Shaping a helical minibinder for an L-PSP protein

A tyrosine, with its broad ring and polar tip, lies among the lysines and acidic side chains of a helical patch on the target, a putative endoribonuclease L-PSP from Lactobacillales. The binder is a 66-residue minibinder with two helices.

Target sequence: MTNKMINSAQAPATVGPYSHSVLAGNTLYISGQLGLDPQSGEMKTTVEEQAKQAFINLGSILKEVEMTYDNVVKTTVFLQHMSDFSKINEIYGNYFSEVLPARSCVEVAKLPKDGLFEIEAVAVKG

Starting binder: DELKKKLHKELSIPWDGFMDKMNDALDAVHDSGLSEEEKQELRRALQRRTNAYIRSDSKASKLIDQ

The predicted pose of the binder on its target:
């Protein structure tokens, strides 16, 4: 069994020793996505804009393996401020319609590039 | 090989443009005067359309790569 690195030109370029995702069998392990514009690499301004952009970036990675948001079975949401939880829940709910992933949501001391929102995901083709 | 690359560029559906429009539509539903039931129905319809877009785009890419 050989794991495959899966990267998307439509997601922000990686800035370190990691892939956008790794496909192991039918399971895609997706790196945490920030609200970075994939062309400019600049962070969106508000937590709402960052969340929307992070979900767009997540979707572009899912597309590389013919998956959709419905294939996501687990998410981890990282917030700079837990006070943003209610806003983030509303936006998050726009992307998961049929199967709601298992979720952890935590507040962190600091996110890369002074981000306000990051989401990591695991998706299964099935 | 060069033809395959050109076809990918010409036939690619712009993902981030599509998603920007979809997020604008979701904001419009949120800001509307519709009932909560109607808003949920539209949100689910928009979510399904997004997933259909992803599936369609993946199929097109697969055909080009054959």
């Amino acid at each position: 069994m050989t794991n495959k690195m899966i990267n998307s030109a439509q997601a922000p370029a990686t800035v370190g020793p990691y892939s956008h995702s790794v496909l192991a069998g039918n399971t895609l392990y997706i790196s945490g996505q920030l609200g970075l514009d994939p062309q400019s690499g600049e962070m969106k301004t508000t937590v709402e804009e960052q969340a929307k952009q992070a979900f767009i970036n997540l979707g572009s990675i899912l597309k590389e393996v013919e998956m959709t948001y419905d294939n996501v079975v687990k998410t981890t949401v990282f917030l700079q401020h837990m006070s943003d939880f209610s806003k983030i829940n509303e936006i998050y709910g726009n992307y998961f319609s049929e199967v709601l992933p298992a979720r952890s949501c935590v507040e962190v001391a600091k996110l890369p590039k002074d981000g306000l929102f990051e989401i990591e995901a695991v998706a299964v083709k099935g | 090989d060069e033809l395959k690359k050109k076809l990918h560029k010409e036939l690619s559906i712009p993902w981030d443009g599509f998603m920007d429009k979809m997020n604008d539509a979701l904001d419009a539903v949120h800001d509307s005067g519709l009932s909560e039931e109607e808003k949920q129905e539209l949100r689910r319809a928009l979510q399904r359309r997004t997933n259909a877009y992803i599936r369609s785009d993946s199929k097109a890419s697969k055909l080009i790569d054959q």

Every structure and outcome here is a computer prediction, not a measurement. Each round is compared with the baseline, the best design up to that point.

Round 1. The starting binder has no reliably placed complex, so its contacts are unknown. What does R55K, in helix 2, do?

Result: Predicted affinity is about the same, and the baseline stays. The new lysine, which keeps the positive charge, only grazes target T68.

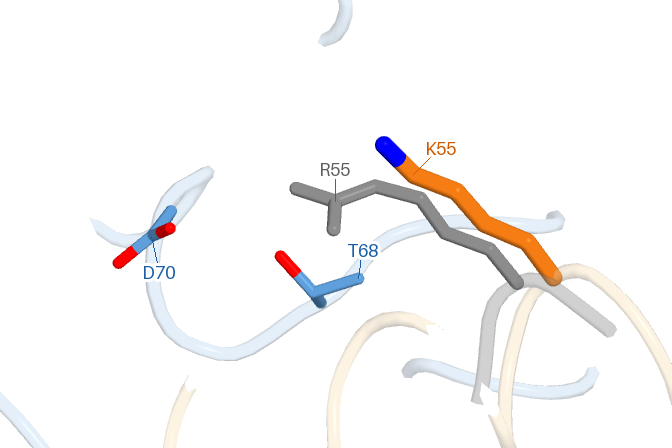
R55K near target T68 and D70, with the old side chain in gray, the new one in orange and target residues in blue. Only one of the repeated predictions is pictured each time, with dashes for its possible hydrogen bonds; the text goes by what most predictions agree on, which may be fewer bonds.

Round 2. What about M19A/R48Q/I54T, which shortens side chains on both helices?

Result: This variant is predicted to bind worse and is dropped. It too lacks a dependable placement, so contacts cannot explain the decline.

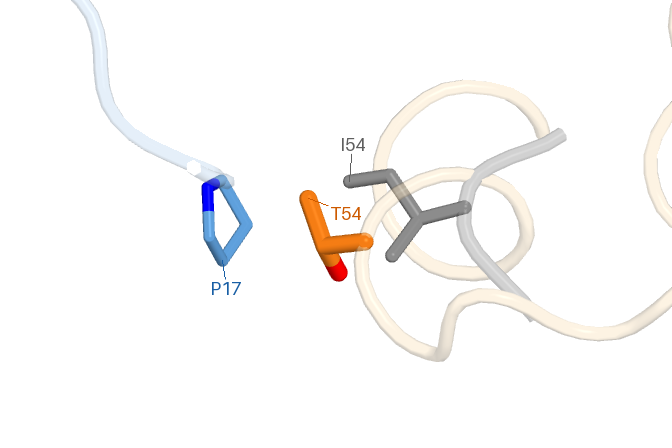
I54T near target P17, with the old binder laid onto the new pose.

Round 3. How does M19I/T50F fare, with a branched side chain in helix 1 and a ring in helix 2?

Result: Predicted affinity falls, and neither mutation is kept. The binder's position remains uncertain, leaving the cause open.

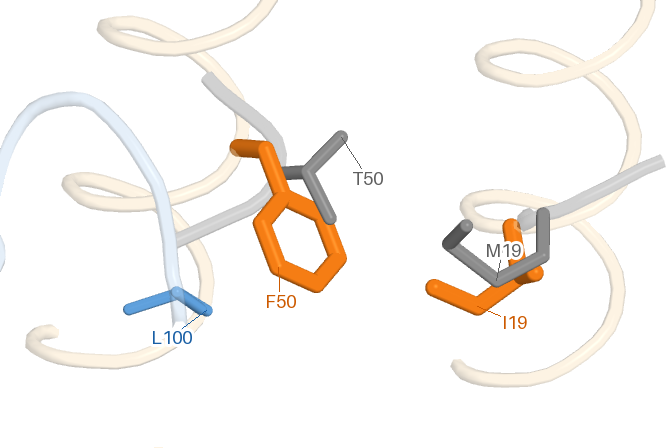
M19I/T50F near target L100, with the old binder superimposed on the new pose.

Round 4. What happens when N23W/H30D puts a bulky ring and an acid on helix 1?

Result: The pair is expected to hurt and is discarded. Again there is no trustworthy complex to interpret.

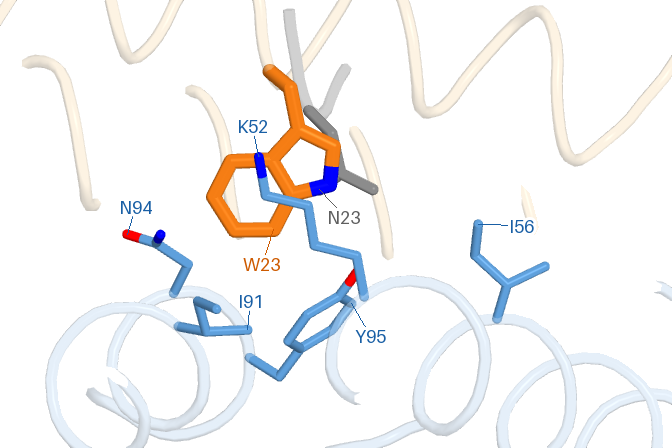
N23W with target K52, I56, I91, N94 and Y95.

Round 5. What follows from L26F, which exchanges an aliphatic side chain in helix 1 for an aromatic one?

Result: The modelled interface improves, and this becomes the baseline. The binder now has a defined position, with F26 resting against target N94. A flat ring may cover the asparagine's planar amide better than leucine can.

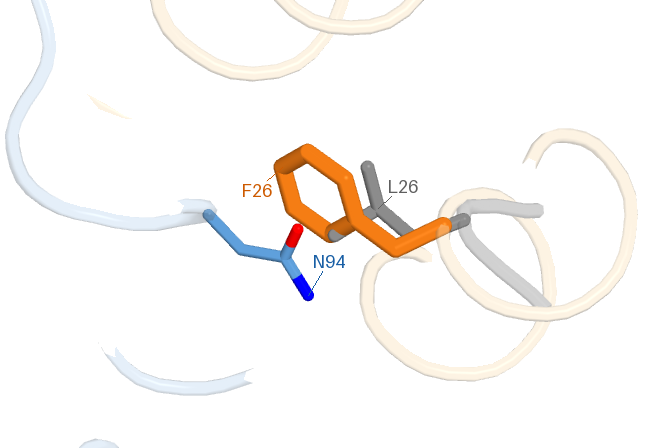
L26F beside target N94.

Round 6. Binder Y53, in helix 2, makes no lasting contact with the target. Does removing its hydroxyl with Y53F matter?

Result: The modelled interaction hardly changes, so Y53 stays. Phenylalanine does not engage the target either, consistent with a position outside the interface.

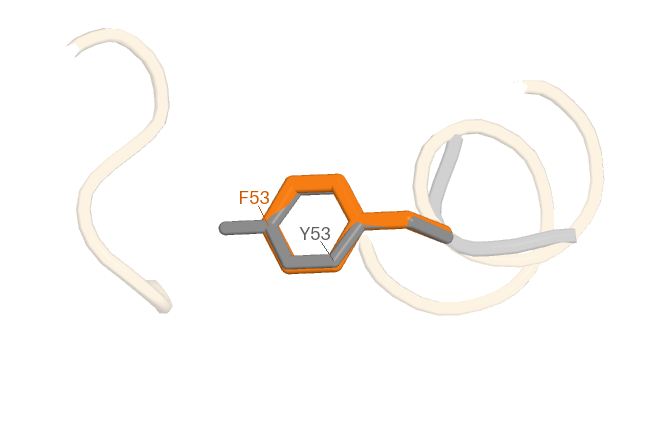
Y53F, with no target residue close enough to draw.

Round 7. In helix 1, binder D20 brushes target I56 and F26 lies against target N94; in helix 2, K62 forms a salt bridge with target E66. What does D20E/F26Y/K62A do?

Result: Predicted affinity holds roughly level, and the baseline stands. Y26 keeps the packing and adds a hydrogen bond to the backbone of target N94, while E20 and A62 have no steady partners. Binder W15 gains contact with target Y69 as binder I54 loses it, and binder R43 loses its hydrogen bonds to target G93 and N94. Gains and losses may cancel.

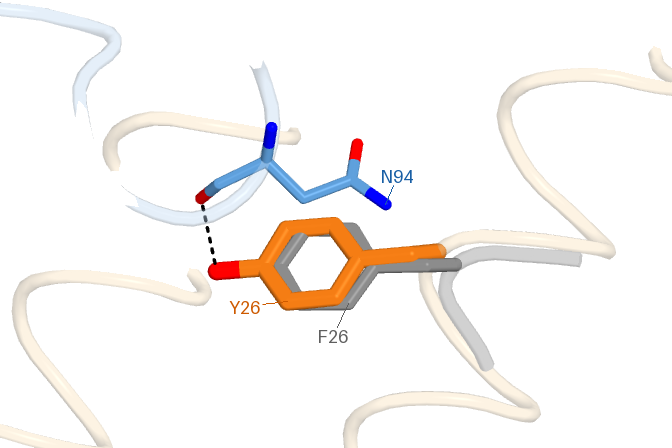
F26Y beside target N94.

Round 8. Binder S58, in helix 2, sits against target E66. What is the effect of S58A?

Result: The variant is predicted to bind about as well and is not adopted. Alanine still meets target E66, suggesting that this contact needs no hydroxyl. Binder R48 gains a salt bridge to target E98 and binder D57 reaches target K63, while binder R55 loses its bridge to target D70.

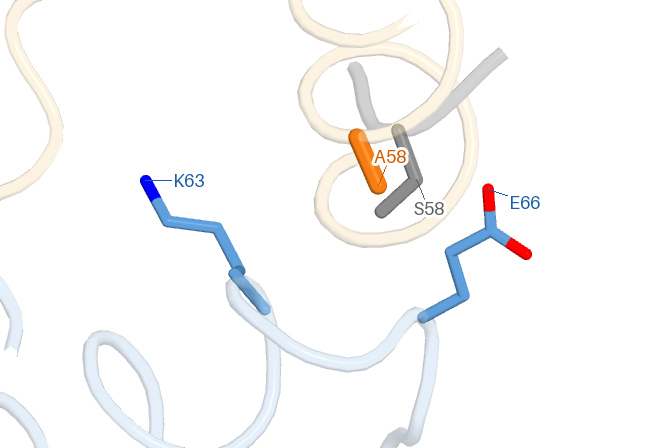
S58A with target K63 and E66.

Round 9. Neither K5 nor G17, in binder helix 1, touches the target consistently. What comes of K5E/G17E?

Result: The modelled interaction gets stronger, and both mutations are carried forward. Contacts do not explain it: neither glutamate has a steady target partner, and the salt bridge from binder R55 to target D70 disappears. Replacing a flexible glycine may steady the helix, but neither mutation is tested alone.

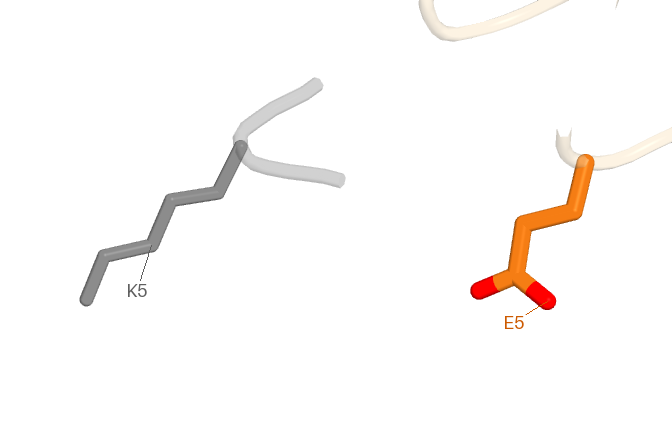
K5E, with the old binder laid onto the new pose and no target residue near enough to draw.

Round 10. Binder W15, in helix 1, lies across target Q10, I56, G59, S60 and K63 and hydrogen-bonds to the I56 backbone. Binder F26 meets target N94, and binder R55 meets target T68. How does W15F/F26L/R55Q fare?

Result: Predicted affinity falls sharply, and the set is rejected. The binder can no longer be placed with confidence. Phenylalanine lacks tryptophan's breadth and ring NH, and F26L undoes the earlier gain; either could contribute, as could R55Q.

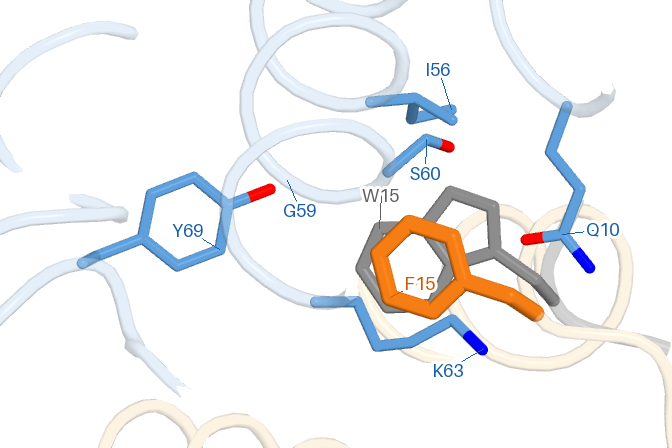
W15F with target Q10, I56, G59, S60, K63 and Y69.

Round 11. Binder N23, in helix 1, touches target K52 and hydrogen-bonds to target Y95. Binder R55 rests on target T68, and binder K62 pairs with target E66. What does N23Q/R55Q/K62R bring?

Result: The modelled interface deteriorates, so the baseline is retained. All those contacts survive, and Q23 also reaches target I56 and the K52 backbone. The contacts therefore offer no clear explanation, and no single mutation can be blamed.

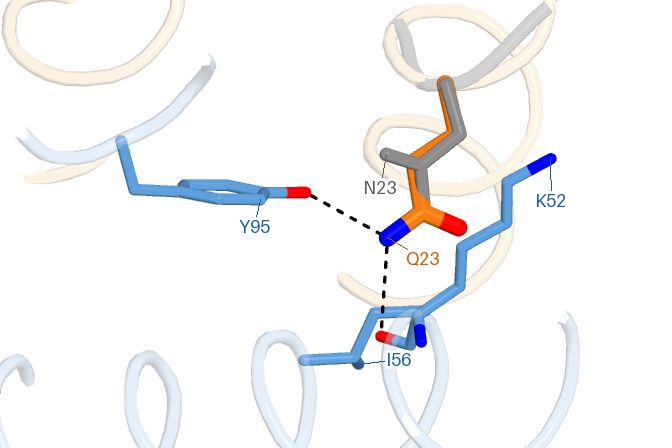
N23Q with target K52, I56 and Y95.

Round 12. Binder F26 still lies against target N94. What does F26Y do on its own?

Result: Predicted binding is essentially unchanged, and F26 stays. Tyrosine keeps the packing and again bonds to the backbone of target N94. As in round 7, binder R43 loses its bonds to target G93 and N94, so the hydroxyl may merely trade one polar interaction for others. Binder W15 also leaves target Q10.

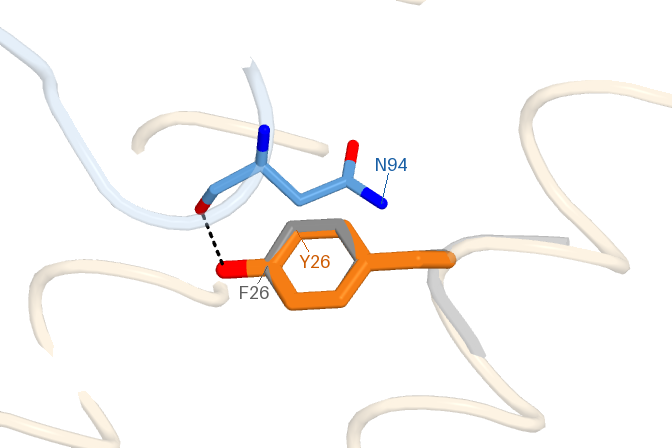
F26Y next to target N94.

Round 13. In binder helix 1, P14 has no steady target contact and D20 grazes target I56. In helix 2, Q47 leans on target N94 and hydrogen-bonds to the backbone of target G93 and N94. What happens with P14L/D20N/Q47N?

Result: Predicted affinity rises greatly, and all three mutations enter the baseline. The shorter N47 bonds to the backbone of target N94 and Y95, while L14 and N20 engage no more than their predecessors. Binder M19 gains target Y69, binder S12 takes over from W15 at target Q10, and W15 moves its hydrogen bond from target I56 to S60. Removing proline may regularize helix 1, and the shorter amide may fit the target backbone better, but the credit cannot be divided.

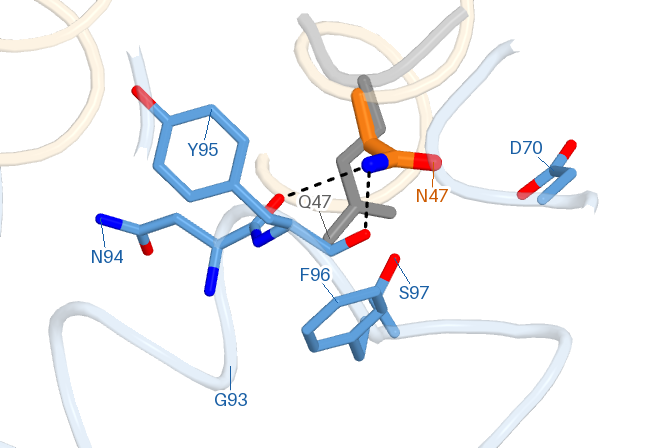
Q47N with target D70, G93, N94, Y95, F96 and S97.

Round 14. With binder F26 against target N94 and binder R55 against target T68, what does F26D/R55Q do?

Result: The modelled interaction gets much weaker, and the pair is dropped. Both new residues keep those partners, but binder M19 loses target Y95 and binder R43 loses its bond to the target E90 backbone. Binder N47 exchanges its bond to target N94 for one to S97. A small acid is probably a poor substitute for the ring, though R55Q may share the blame.

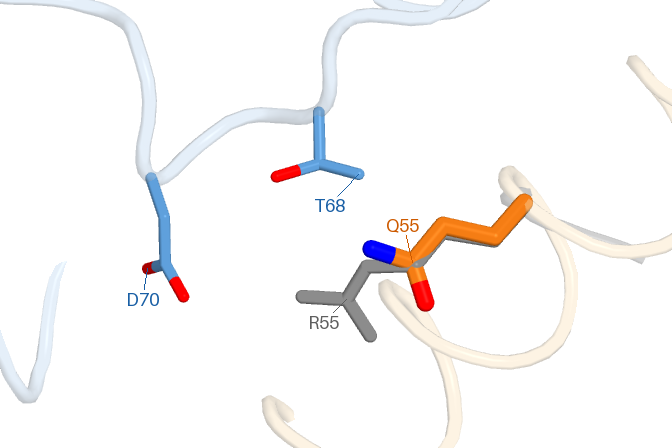
R55Q with target T68 and D70.

Round 15. Binder S58 now hydrogen-bonds to the backbone of target K63 besides touching target E66, and binder F26 covers target N94. How does F26M/S58A compare?

Result: It is predicted to bind worse and is set aside. M26 and A58 keep the packing, but the serine's bond is gone and binder M19 loses target Y95, although binder R48 gains packing against target E98. Losing the ring is a plausible cause. S58A makes little difference in round 8, but that baseline lacks the serine's bond, so it could matter here.

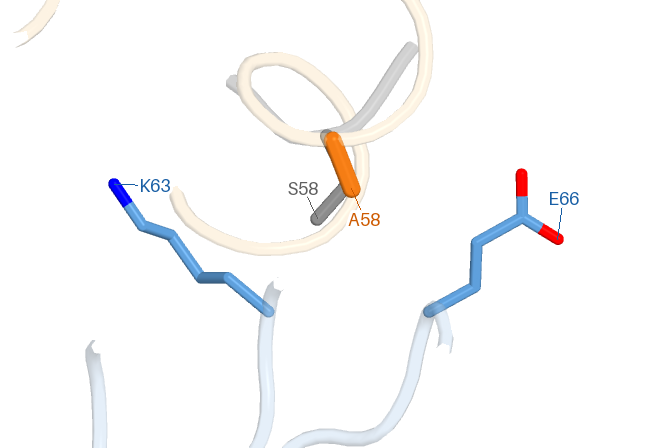
S58A beside target K63 and E66.

Round 16. What does F26L alone do to this baseline, returning the binder's contact with target N94 to leucine?

Result: The reversal is expected to hurt, and F26 is kept. Leucine still touches target N94, and binder N47 gains a bond to target S97, but binder M19 loses target Y95 and binder R43 loses the target E90 backbone. This isolates position 26 and suggests that its ring helps seat the surrounding interface.

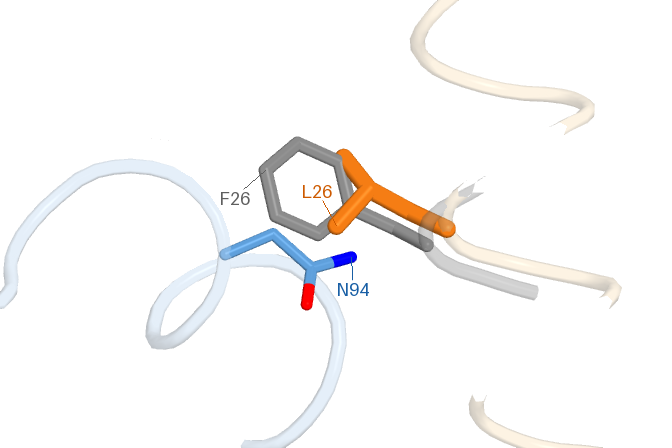
F26L beside target N94.

Round 17. Binder D27, in helix 1, forms a salt bridge with target K52, and binder D57, in helix 2, forms one with target K63. What follows from D27L/D57A?

Result: The modelled interface deteriorates badly, so both aspartates stay. L27 and A57 scarcely reach the lysines, though binder W15 regains target Q10. Lost charge pairing is the likely cause, with each bridge's share unknown.

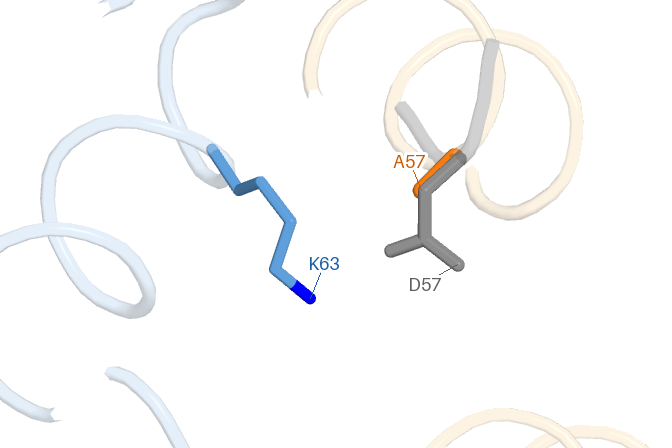
D57A beside target K63.

Round 18. Binder H30, in helix 1, rests on target E90, and binder I54, in helix 2, fits against target K63, T68 and Y69. What does H30F/I54F do?

Result: Predicted affinity falls steeply, and the baseline stands. Both rings keep the old partners, and F54 also reaches target G59. Binder M19 loses target Y95, while binder N47 gains a bond to target S97. The bulkier F54 may shift the binder, or F30 may suit an acidic neighbour less well than histidine does; the two are not separated.

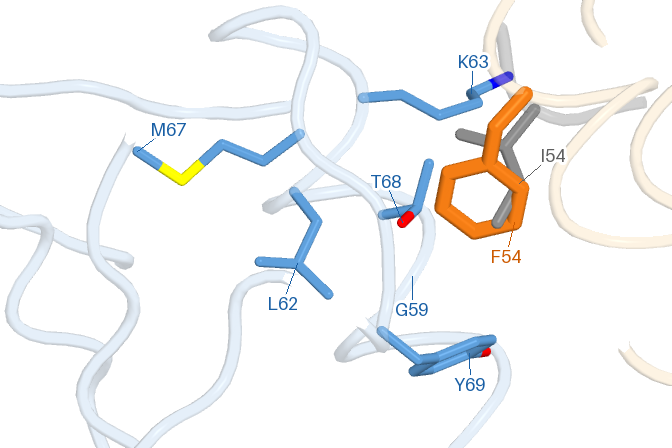
I54F with target G59, L62, K63, M67, T68 and Y69.

The best design overall comes from round 13. It carries K5E/P14L/G17E/D20N/L26F/Q47N, has a confidently modelled interface and is predicted to bind far better than the start.

Final binder: DELKEKLHKELSILWDEFMNKMNDAFDAVHDSGLSEEEKQELRRALNRRTNAYIRSDSKASKLIDQ

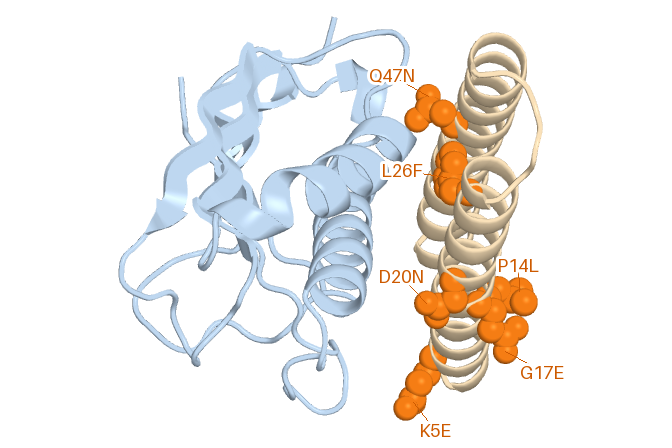
The whole final complex, with the target in pale blue, the binder in pale orange and side chains that differ from the start as orange spheres.

What does this target want from a binder? On helix 1, the predictions favor an aromatic ring at position 26 against target N94, with phenylalanine and tyrosine about equal. The favored model also spreads W15 over target I56, G59, S60 and K63, and sets hydrophobic M19 against target I56, Y69 and Y95. Binder N23 bonds to target Y95, and binder H30 meets target E90.

On helix 2, it uses R43, N47, N51 and S58 to hydrogen-bond to the target backbone, with aliphatic I54 beside target Y69. Complementary charges span both helices: binder D27 and D57 face target K52 and K63, and binder R48 faces target E98. Support for these positions comes mostly from contacts and combined mutations, so it is less direct than for position 26.

The predictions favor a helix 1 without proline at 14 or glycine at 17, although both replacements come with other mutations. They argue against leucine at 26, and against combinations that remove that ring, shrink W15, strip the acids from 27 and 57, or put phenylalanine at 30 and 54.